Shaping a minibinder for orotidine 5'-phosphate decarboxylase

The target is bacterial orotidine 5'-phosphate decarboxylase, an enzyme of pyrimidine synthesis. The site is a stretch of helices, strands and loops with both oily and charged side chains.

Target sequence: MNNIFEKIIVAVDVINFDEFQVSFSKTKDTFLWYKIHSIFLKEHRRIVDILRENDKKVFLDLKFFDIPATVEKHIMVISDFADMFTVHLLSGKDCLKRVVGVSFEKGVIPVGVSVLTSFSRDDLMDIGIVNDVIDEVLRLVELGVSEGITHFVCSPMEVDVIKNEFPNVKLITPGIRITGQVDDQKRVMTLKEALGKGVDWVVMGRDIMRLNDPREILNYV

Starting binder, 64 residues: MSELEKMKRRLEMMELNLEIRKDQIEKEYKKTGGKEAGKKYIKYLETYKEYLKFYEKFLEKKKK

The predicted pose of the binder on its target:
């Protein structure tokens, strides 16, 4: 069994069905997991049918953030086709408790989102949060853990800190590149580095689509 | 997904939840001592009881 291909979630960050078909055709014989986001809002029936017909695992990344009764209804609806879904940890203790309850009943995995990767310290302060980014990430992950959340999305920079405090949680890490080229402004974590740190899944999109053959990703592990 | 497969997934999620709670009890005891760790331990026991009840339901379903 090729465990590495099952640890890669193909990001379907497209806005129309034709682009989805191109991505799926290229990847369907290699990968198991698919993350859907914006295209779900437009083409969910067609996409879901194709993924299910091909025995694919679905990660629905809509970052649910609503009052508890509404989030529960969302989970009841998506449980027919999603294997994992995101819920924002800012939803609070009561919502997260109810999310875990209905998710366990339906057999779907809630994935906690702490601080959005686009947020800086200043963005947090603008909404009244005084903690530094990493401190707020840990605070929100702790809230999730206390209510029974077991899976979390985190940035590559947060992996070691979260694993140190919560060694048995499952981590899904976006922002991973095949190579960690340093451009003018930044260095990014490579696929090899992320797997070496023990993340459970990495999310990748464009780098997969740039390969002639998706199986070539094995050259970078 | 079959009902039996759904039940298996739920058991796996409950088992992972129990593992994580156990780890947090140990960390809390080292950090703050017995009182707060005791509260986490009570929650662990409640979760474990729910797990055992559901595991029994799974075994009954599997016998068919």
């Amino acid at each position: 069994m090729n465990n590495i291909f099952e640890k890669i979630i193909v990001a379907v960050d497209v806005i129309n069905f034709d682009e989805f078909q191109v991505s799926f055709s290229k990847t369907k014989d290699t990968f198991l997991w698919y993350k859907i986001h914006s295209i779900f809002l437009k083409e969910h029936r067609r996409i879901v049918d194709i993924l299910r017909e091909n025995d694919k695992k679905v990660f629905l990344d809509l970052k649910f953030f609503d009052i508890p009764a509404t989030v529960e209804k969302h989970i009841m609806v998506i449980s027919d086709f999603a294997d994992m879904f995101t819920v924002h940890l800012l939803s609070g203790k009561d919502c997260l408790k109810r999310v875990v309850g209905v998710s366990f009943e339906k057999g779907v995995i809630p994935v906690g989102v702490s601080v959005l990767t686009s947020f800086s310290r200043d963005d947090l302060m603008d909404i009244g949060i005084v903690n530094d980014v990493i401190d707020e990430v840990l605070r929100l992950v702790e809230l999730g853990v206390s209510e029974g959340i077991t899976h979390f999305v985190c940035s590559p920079m947060e992996v070691d800190v979260i694993k140190n405090e919560f060694p048995n949680v499952k981590l899904i890490t976006p922002g991973i590149r095949i190579t960690g080229q340093v451009d003018d402004q930044k260095r990014v974590m490579t696929l090899k580095e992320a797997l070496g740190k023990g993340v459970d899944w990495v999310v990748m999109g464009r780098d997969i689509m740039r390969l002639n053959d998706p199986r070539e990703i094995l050259n970078y592990v | 997904m079959s009902e039996l497969e759904k039940m298996k997934r739920r058991l796996e999620m409950m088992e992972l939840n129990l593992e994580i709670r156990k780890d947090q009890i140990e960390k809390e005891y080292k950090k703050t001592g017995g009182k707060e760790a005791g509260k986490k331990y009570i929650k662990y026991l409640e979760t474990y009881k729910e797990y055992l009840k559901f595991y029994e339901k799974f075994l009954e379903k599997k016998k068919k």

The binder lays its first helix across the site. Each trial makes swaps in the parent sequence, the best binder up to that point, and is compared with it. All structures and changes in binding here come from computation, with nothing measured.

What does R9E+R10I+N17Q+R21Q do? Binder Arg9 pairs with target Asp83 and hydrogen-bonds to the target's Gly107 backbone, Arg10 lies against target Phe104 and Glu105, and Asn17 and Arg21 only graze the site. Predicted affinity falls. Glu9 pairs with target Lys57 and Gln17 bonds to the target's Gly148 backbone, but these may not repay the loss of Arg9's links.

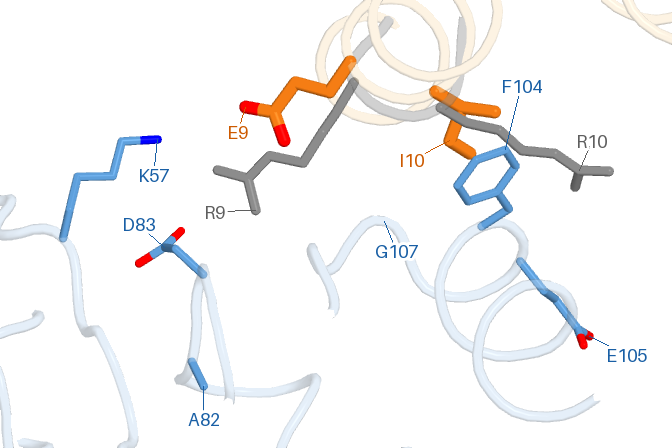
R9E and R10I near target Lys57, Asp83, Phe104 and Gly107, with old side chains gray, new ones orange and target residues blue. Throughout, dashed lines are the polar contacts of just the one model drawn; some don't hold up in repeat predictions, and the text doesn't count them.

How does E19K fare, where binder Glu19 rests against target Asn168? It comes out ahead in the prediction and is kept. Lys19 touches the same residue, and binder Asp23 gains a hydrogen bond to it. Removing a negative charge one turn from Asp23 may help that side chain settle.

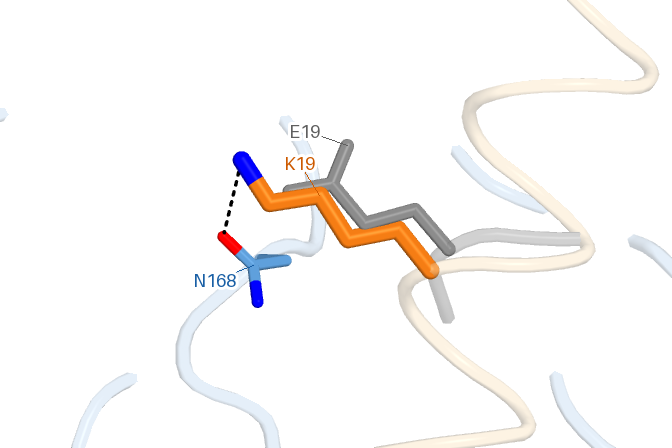
E19K beside target Asn168.

What about M14Q, at a methionine touching target Phe104? The swap is predicted to be helpful and joins the parent sequence. Gln14 still meets the ring, while binder Met13 gains contact with target Val108. A polar side chain may suit this position if it is partly exposed, though the contacts do not settle the reason.

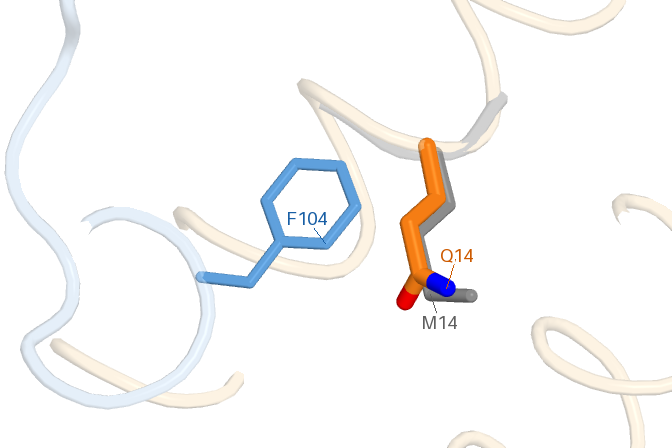
M14Q beside target Phe104.

What follows from R10S+Q24V? Binder Arg10 leans on target Phe104, and Gln24 touches target Phe166 and bonds to the Glu165 backbone. Predicted affinity rises, and both swaps carry forward. Ser10 hydrogen-bonds to the Phe104 backbone, Val24 keeps the Phe166 contact, and binder Lys6 finds the backbone of target Ser79. Shorter side chains may let the helix sit closer, but neither swap is tested alone.

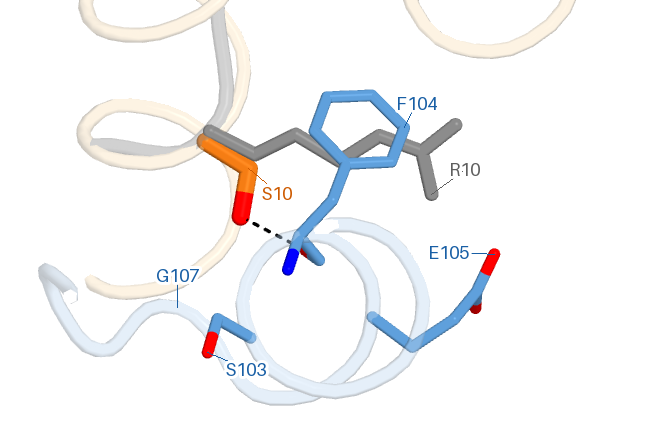
R10S with target Ser103, Phe104, Glu105 and Gly107.

Where does R9V+L16F+K19N+F54V lead? Binder Arg9 holds target Asp83 and Gly107, Leu16 lies on target Thr150 and Lys170, Lys19 meets target Asn168, and Phe54, on the second helix, meets target Phe104. The design is far inferior by the score. All four positions still touch the target, but valine cannot make Arg9's salt bridge or hydrogen bond, a likely part of the cost.

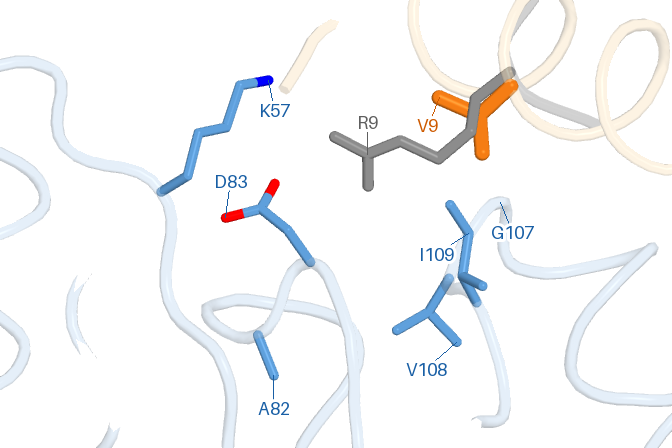
R9V near target Lys57, Asp83, Gly107 and Ile109.

What happens with S10G+Q14R+D23M+K27I? Binder Ser10 and Gln14 meet target Phe104, Asp23 bonds to target Asn168, and Lys27 bonds to the target backbone at Asn164 and Glu165. Predicted affinity hardly moves, so the parent sequence stays. Gly10 loses its hydrogen bond, but Arg14 bonds to the Phe104 backbone and pairs with target Glu105, while Met23 and Ile27 settle against target Pro167. Gains and losses may cancel.

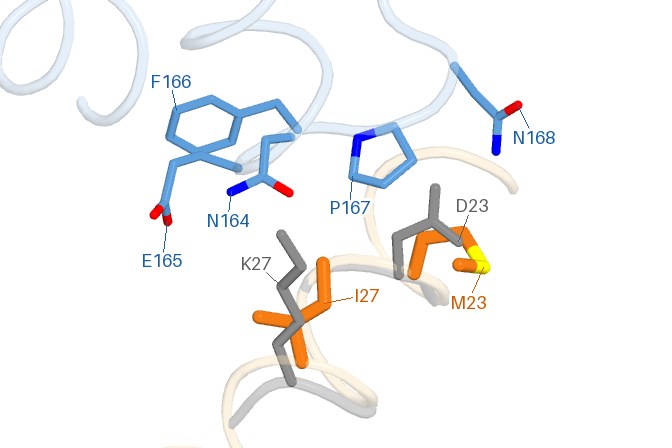
K27I and D23M near target Asn164, Glu165, Pro167 and Asn168.

How does R9Y+L16T compare, given binder Arg9's salt bridge to target Asp83 and Leu16's seat on target Thr150 and Lys170? It comes out behind in the prediction. Tyr9 hydrogen-bonds to target Lys57 and Asp83, and Thr16 keeps leucine's partners. Neutral bonds may be a poor substitute for the charge pair, and threonine offers less oily surface and favors helices less.

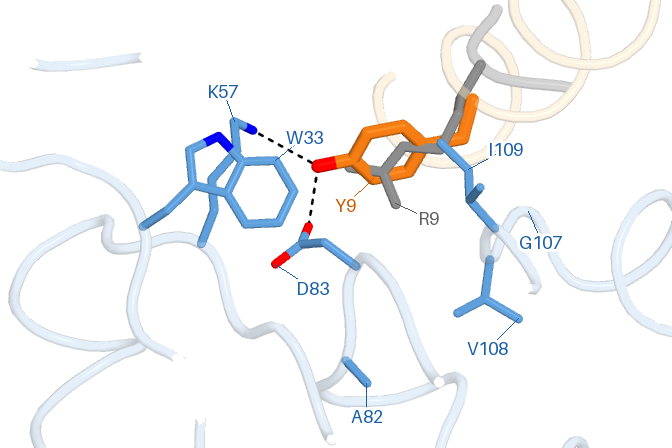
R9Y near target Lys57, Asp83, Gly107 and Ile109.

What does K43R bring, at a second-helix lysine that just brushes target Ser146? It is predicted to be harmless but no better, and is not kept. Arg43 bonds to the Ser146 backbone and pairs with target Glu147, while binder Phe54 leaves target Phe104. Water may compete for these new polar contacts, limiting their worth.

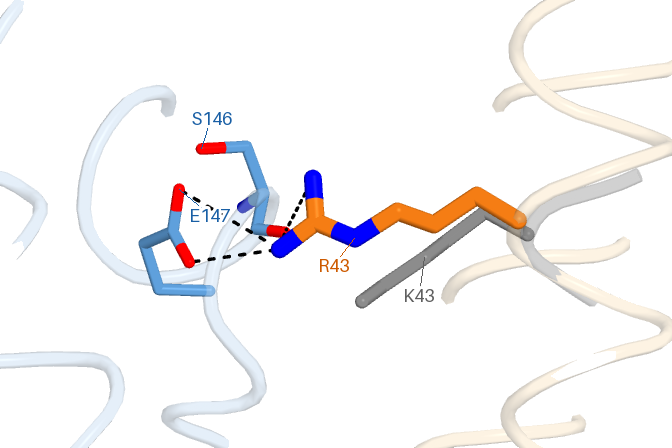
K43R beside target Ser146 and Glu147.

What comes of R9W+I20V+D23E+F54W? Binder Arg9 pairs with target Asp83, Ile20 nestles among target Val145, Thr150, Asn168 and Val169, Asp23 bonds to that asparagine, and Phe54 touches target Phe104. Predicted affinity falls steeply. Glu23 and Trp54 keep those partners, but Trp9 retains only target Ile109 and Val20 loses Thr150. Lost polar links and a looser fit could both contribute.

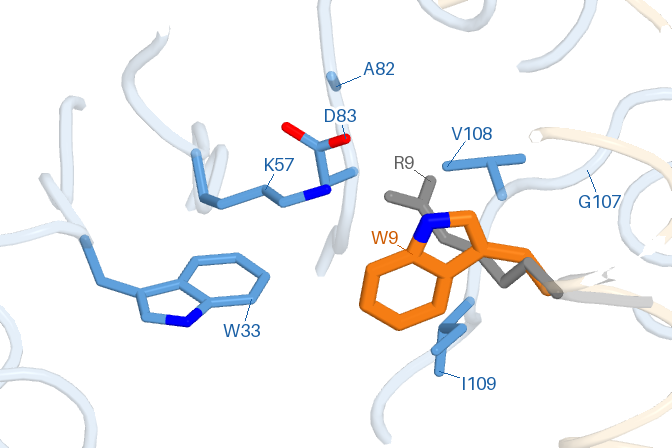
R9W near target Asp83, Gly107 and Ile109.

And R9N+M13S+L16D+D23G? Here binder Arg9 and Asp23 bond to target Asp83 and Asn168 respectively, Met13 covers target Gly107, Val108 and Ile109, and Leu16 touches target Thr150 and Lys170. The set is predicted to be very harmful. Asn9 keeps a bond to the Gly107 backbone and Asp16 pairs with Lys170, but Ser13 and Gly23 all but leave the interface. Stripping oily surface from its middle probably costs much, on top of the lost Asp83 bridge.

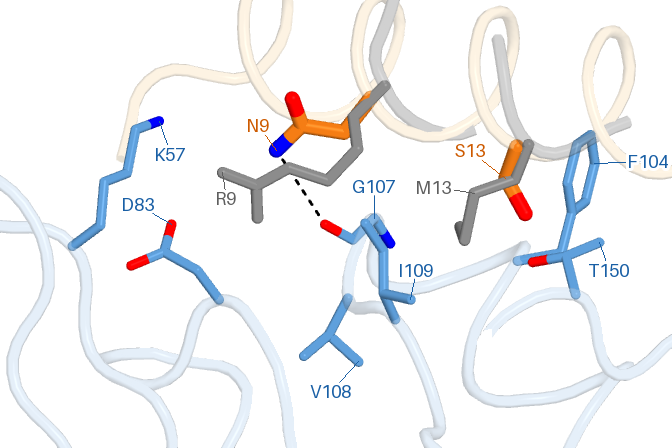
R9N and M13S near target Asp83, Gly107, Val108 and Ile109.

What does K27R change, where binder Lys27 bonds to the backbone of target Asn164 and Glu165? The prediction is about level, and the parent sequence stands. Arg27 forms salt bridges with target Glu142 and Glu165 and touches target Phe166. It gives up lysine's backbone bonds, so the exchange may be an even one.

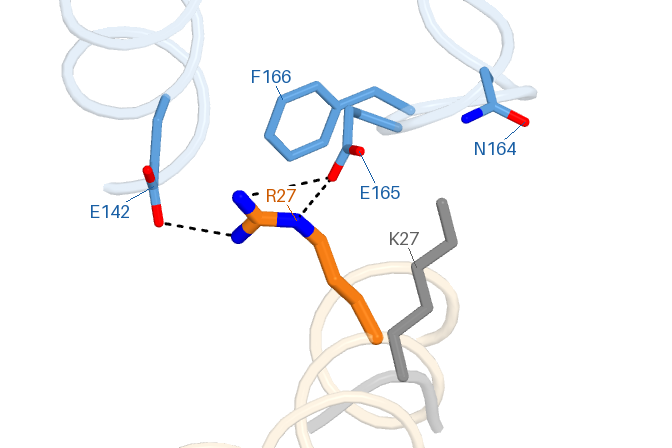
K27R with target Glu142, Asn164, Glu165 and Phe166.

How does D23H do, replacing the binder's hydrogen-bond partner for target Asn168? Predicted affinity is essentially unchanged, and the swap is set aside. His23 rests on target Pro167 instead, suggesting that a ring contact can stand in for the bond.

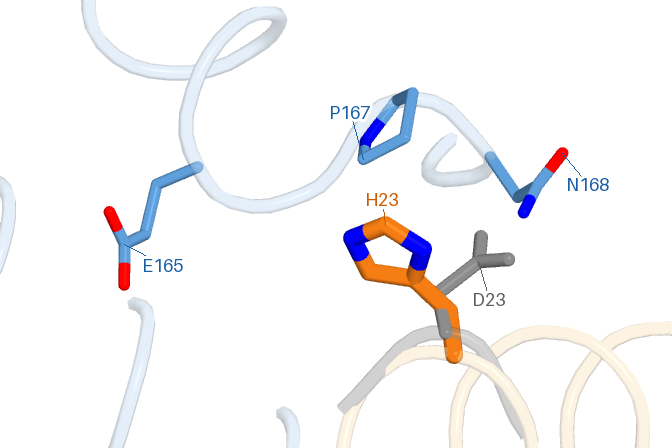
D23H near target Glu165, Pro167 and Asn168.

What if S10R+K19E restores two starting residues, where binder Ser10 bonds to the backbone of target Phe104 and Lys19 touches target Asn168? The pair is inferior by the score. Arg10 touches Phe104 without the bond, Glu19 scarcely reaches Asn168, and binder Lys6 loses target Ser79. This agrees with the earlier trials that introduced Ser10 and Lys19.

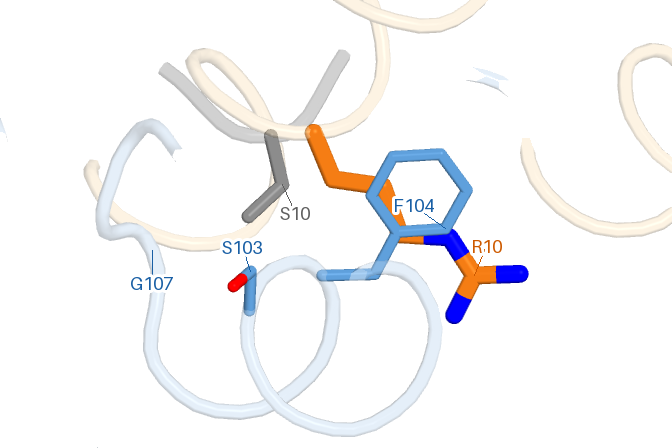
S10R with target Ser103, Phe104 and Gly107.

What is the effect of K27R+K31R+F58Y+K64Q? Of these binder residues only Lys27 holds the target, through the Asn164 and Glu165 backbone. The design is superior by the score and becomes the parent sequence. Arg27 pairs with target Glu142 and Glu165 and bonds to the latter's backbone, and Arg31 also pairs with Glu165. Since K27R alone was neutral, Arg31 plausibly adds to the hold on this acidic patch, although Tyr58 and Gln64, both off the interface, could act indirectly.

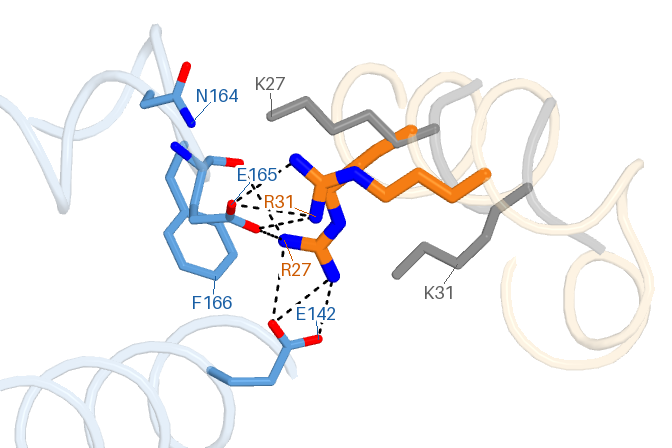
K27R and K31R with target Glu142, Asn164, Glu165 and Phe166.

How does R9K+I20M turn out, with binder Arg9 bridging to target Asp83 and Ile20 set against target Val145, Thr150 and Val169? It lands far behind in the prediction. Met20 keeps all of isoleucine's neighbors, but Lys9 only touches target Gly107, losing both salt bridge and hydrogen bond. Charge alone seems unable to replace arginine's reach and forked tip, though flexible methionine may also fit less well.

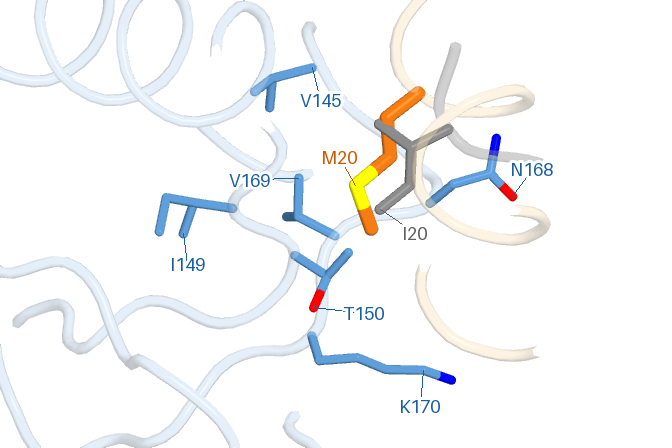
I20M among target Val145, Thr150, Asn168 and Val169.

What about M1F+L11Q+Q14M+N17M? Binder Gln14 touches target Phe104, while Met1, Leu11 and Asn17 only skim the surface. Predicted affinity drops sharply. Phe1 reaches target Arg52, Met14 and Met17 meet Phe104, and Gln11 has no lasting contact, while binder Phe54 leaves Phe104 and Arg27 loses its backbone bond. Undoing the helpful M14Q may contribute, but the contacts do not explain so large a fall.

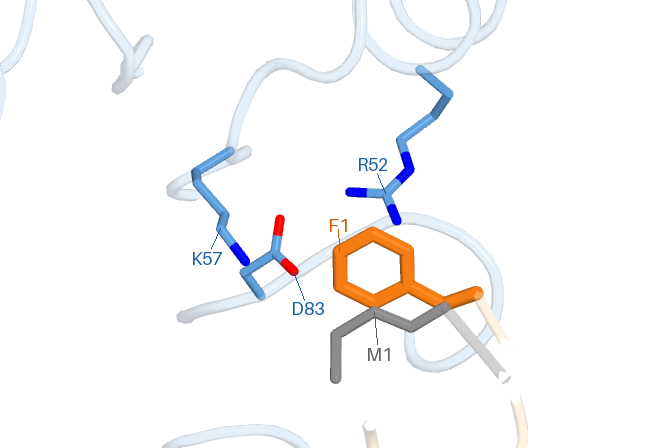
M1F near target Arg52, Lys57 and Asp83.

What does D23H do in this parent sequence, where binder Asp23 both touches target Pro167 and bonds to target Asn168? It is again predicted to be harmless, without a gain, and Asp23 stays. His23 keeps only the proline contact, so the hydrogen bond appears dispensable.

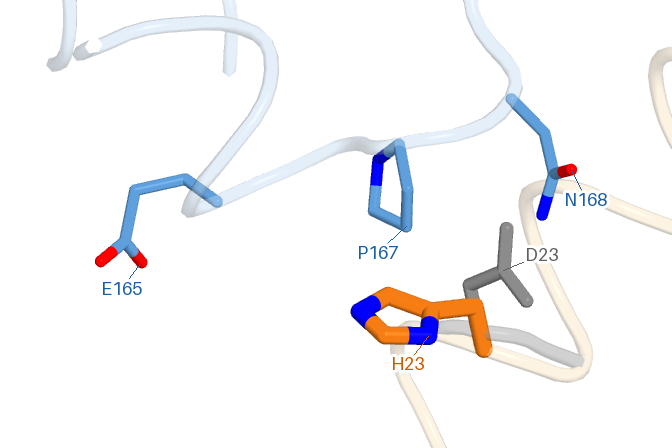
D23H beside target Pro167 and Asn168.

The best design overall carries R10S+M14Q+E19K+Q24V+K27R+K31R+F58Y+K64Q. It is far ahead of the start in the prediction, and its modelled interface is a confident one.

Final binder: MSELEKMKRSLEMQELNLKIRKDVIEREYKRTGGKEAGKKYIKYLETYKEYLKFYEKYLEKKKQ

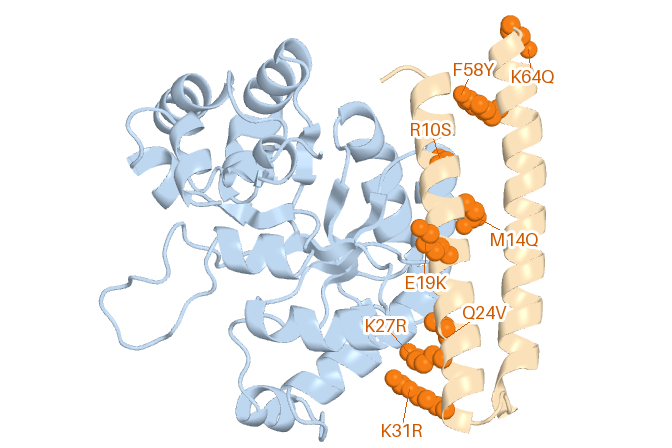
The whole final complex, with the target pale blue, the binder pale orange and side chains that differ from the start as orange spheres.

What does this target want from a binder? The predictions favor a helix with arginine at position 9, linking target Asp83 and the Gly107 backbone. Every trial replacing it falls behind, although each also changes something else. In the middle they favor oily Met13, Leu16 and Ile20, spanning target Ile109, Thr150, Val145 and Val169. Around target Phe104 they favor the binder's small Ser10, polar Gln14 and aromatic Phe54. Farther along, binder Lys19 suits target Asn168, Val24 meets target Phe166, and arginines at 27 and 31 face the acidic patch of target Glu142 and Glu165. Binder positions 23 and 43 have some latitude.

The predictions argue against replacing binder Arg9, shrinking the oily middle, putting glutamate at 19 or returning methionine to 14. They also give no assured reward for an extra salt bridge or hydrogen bond.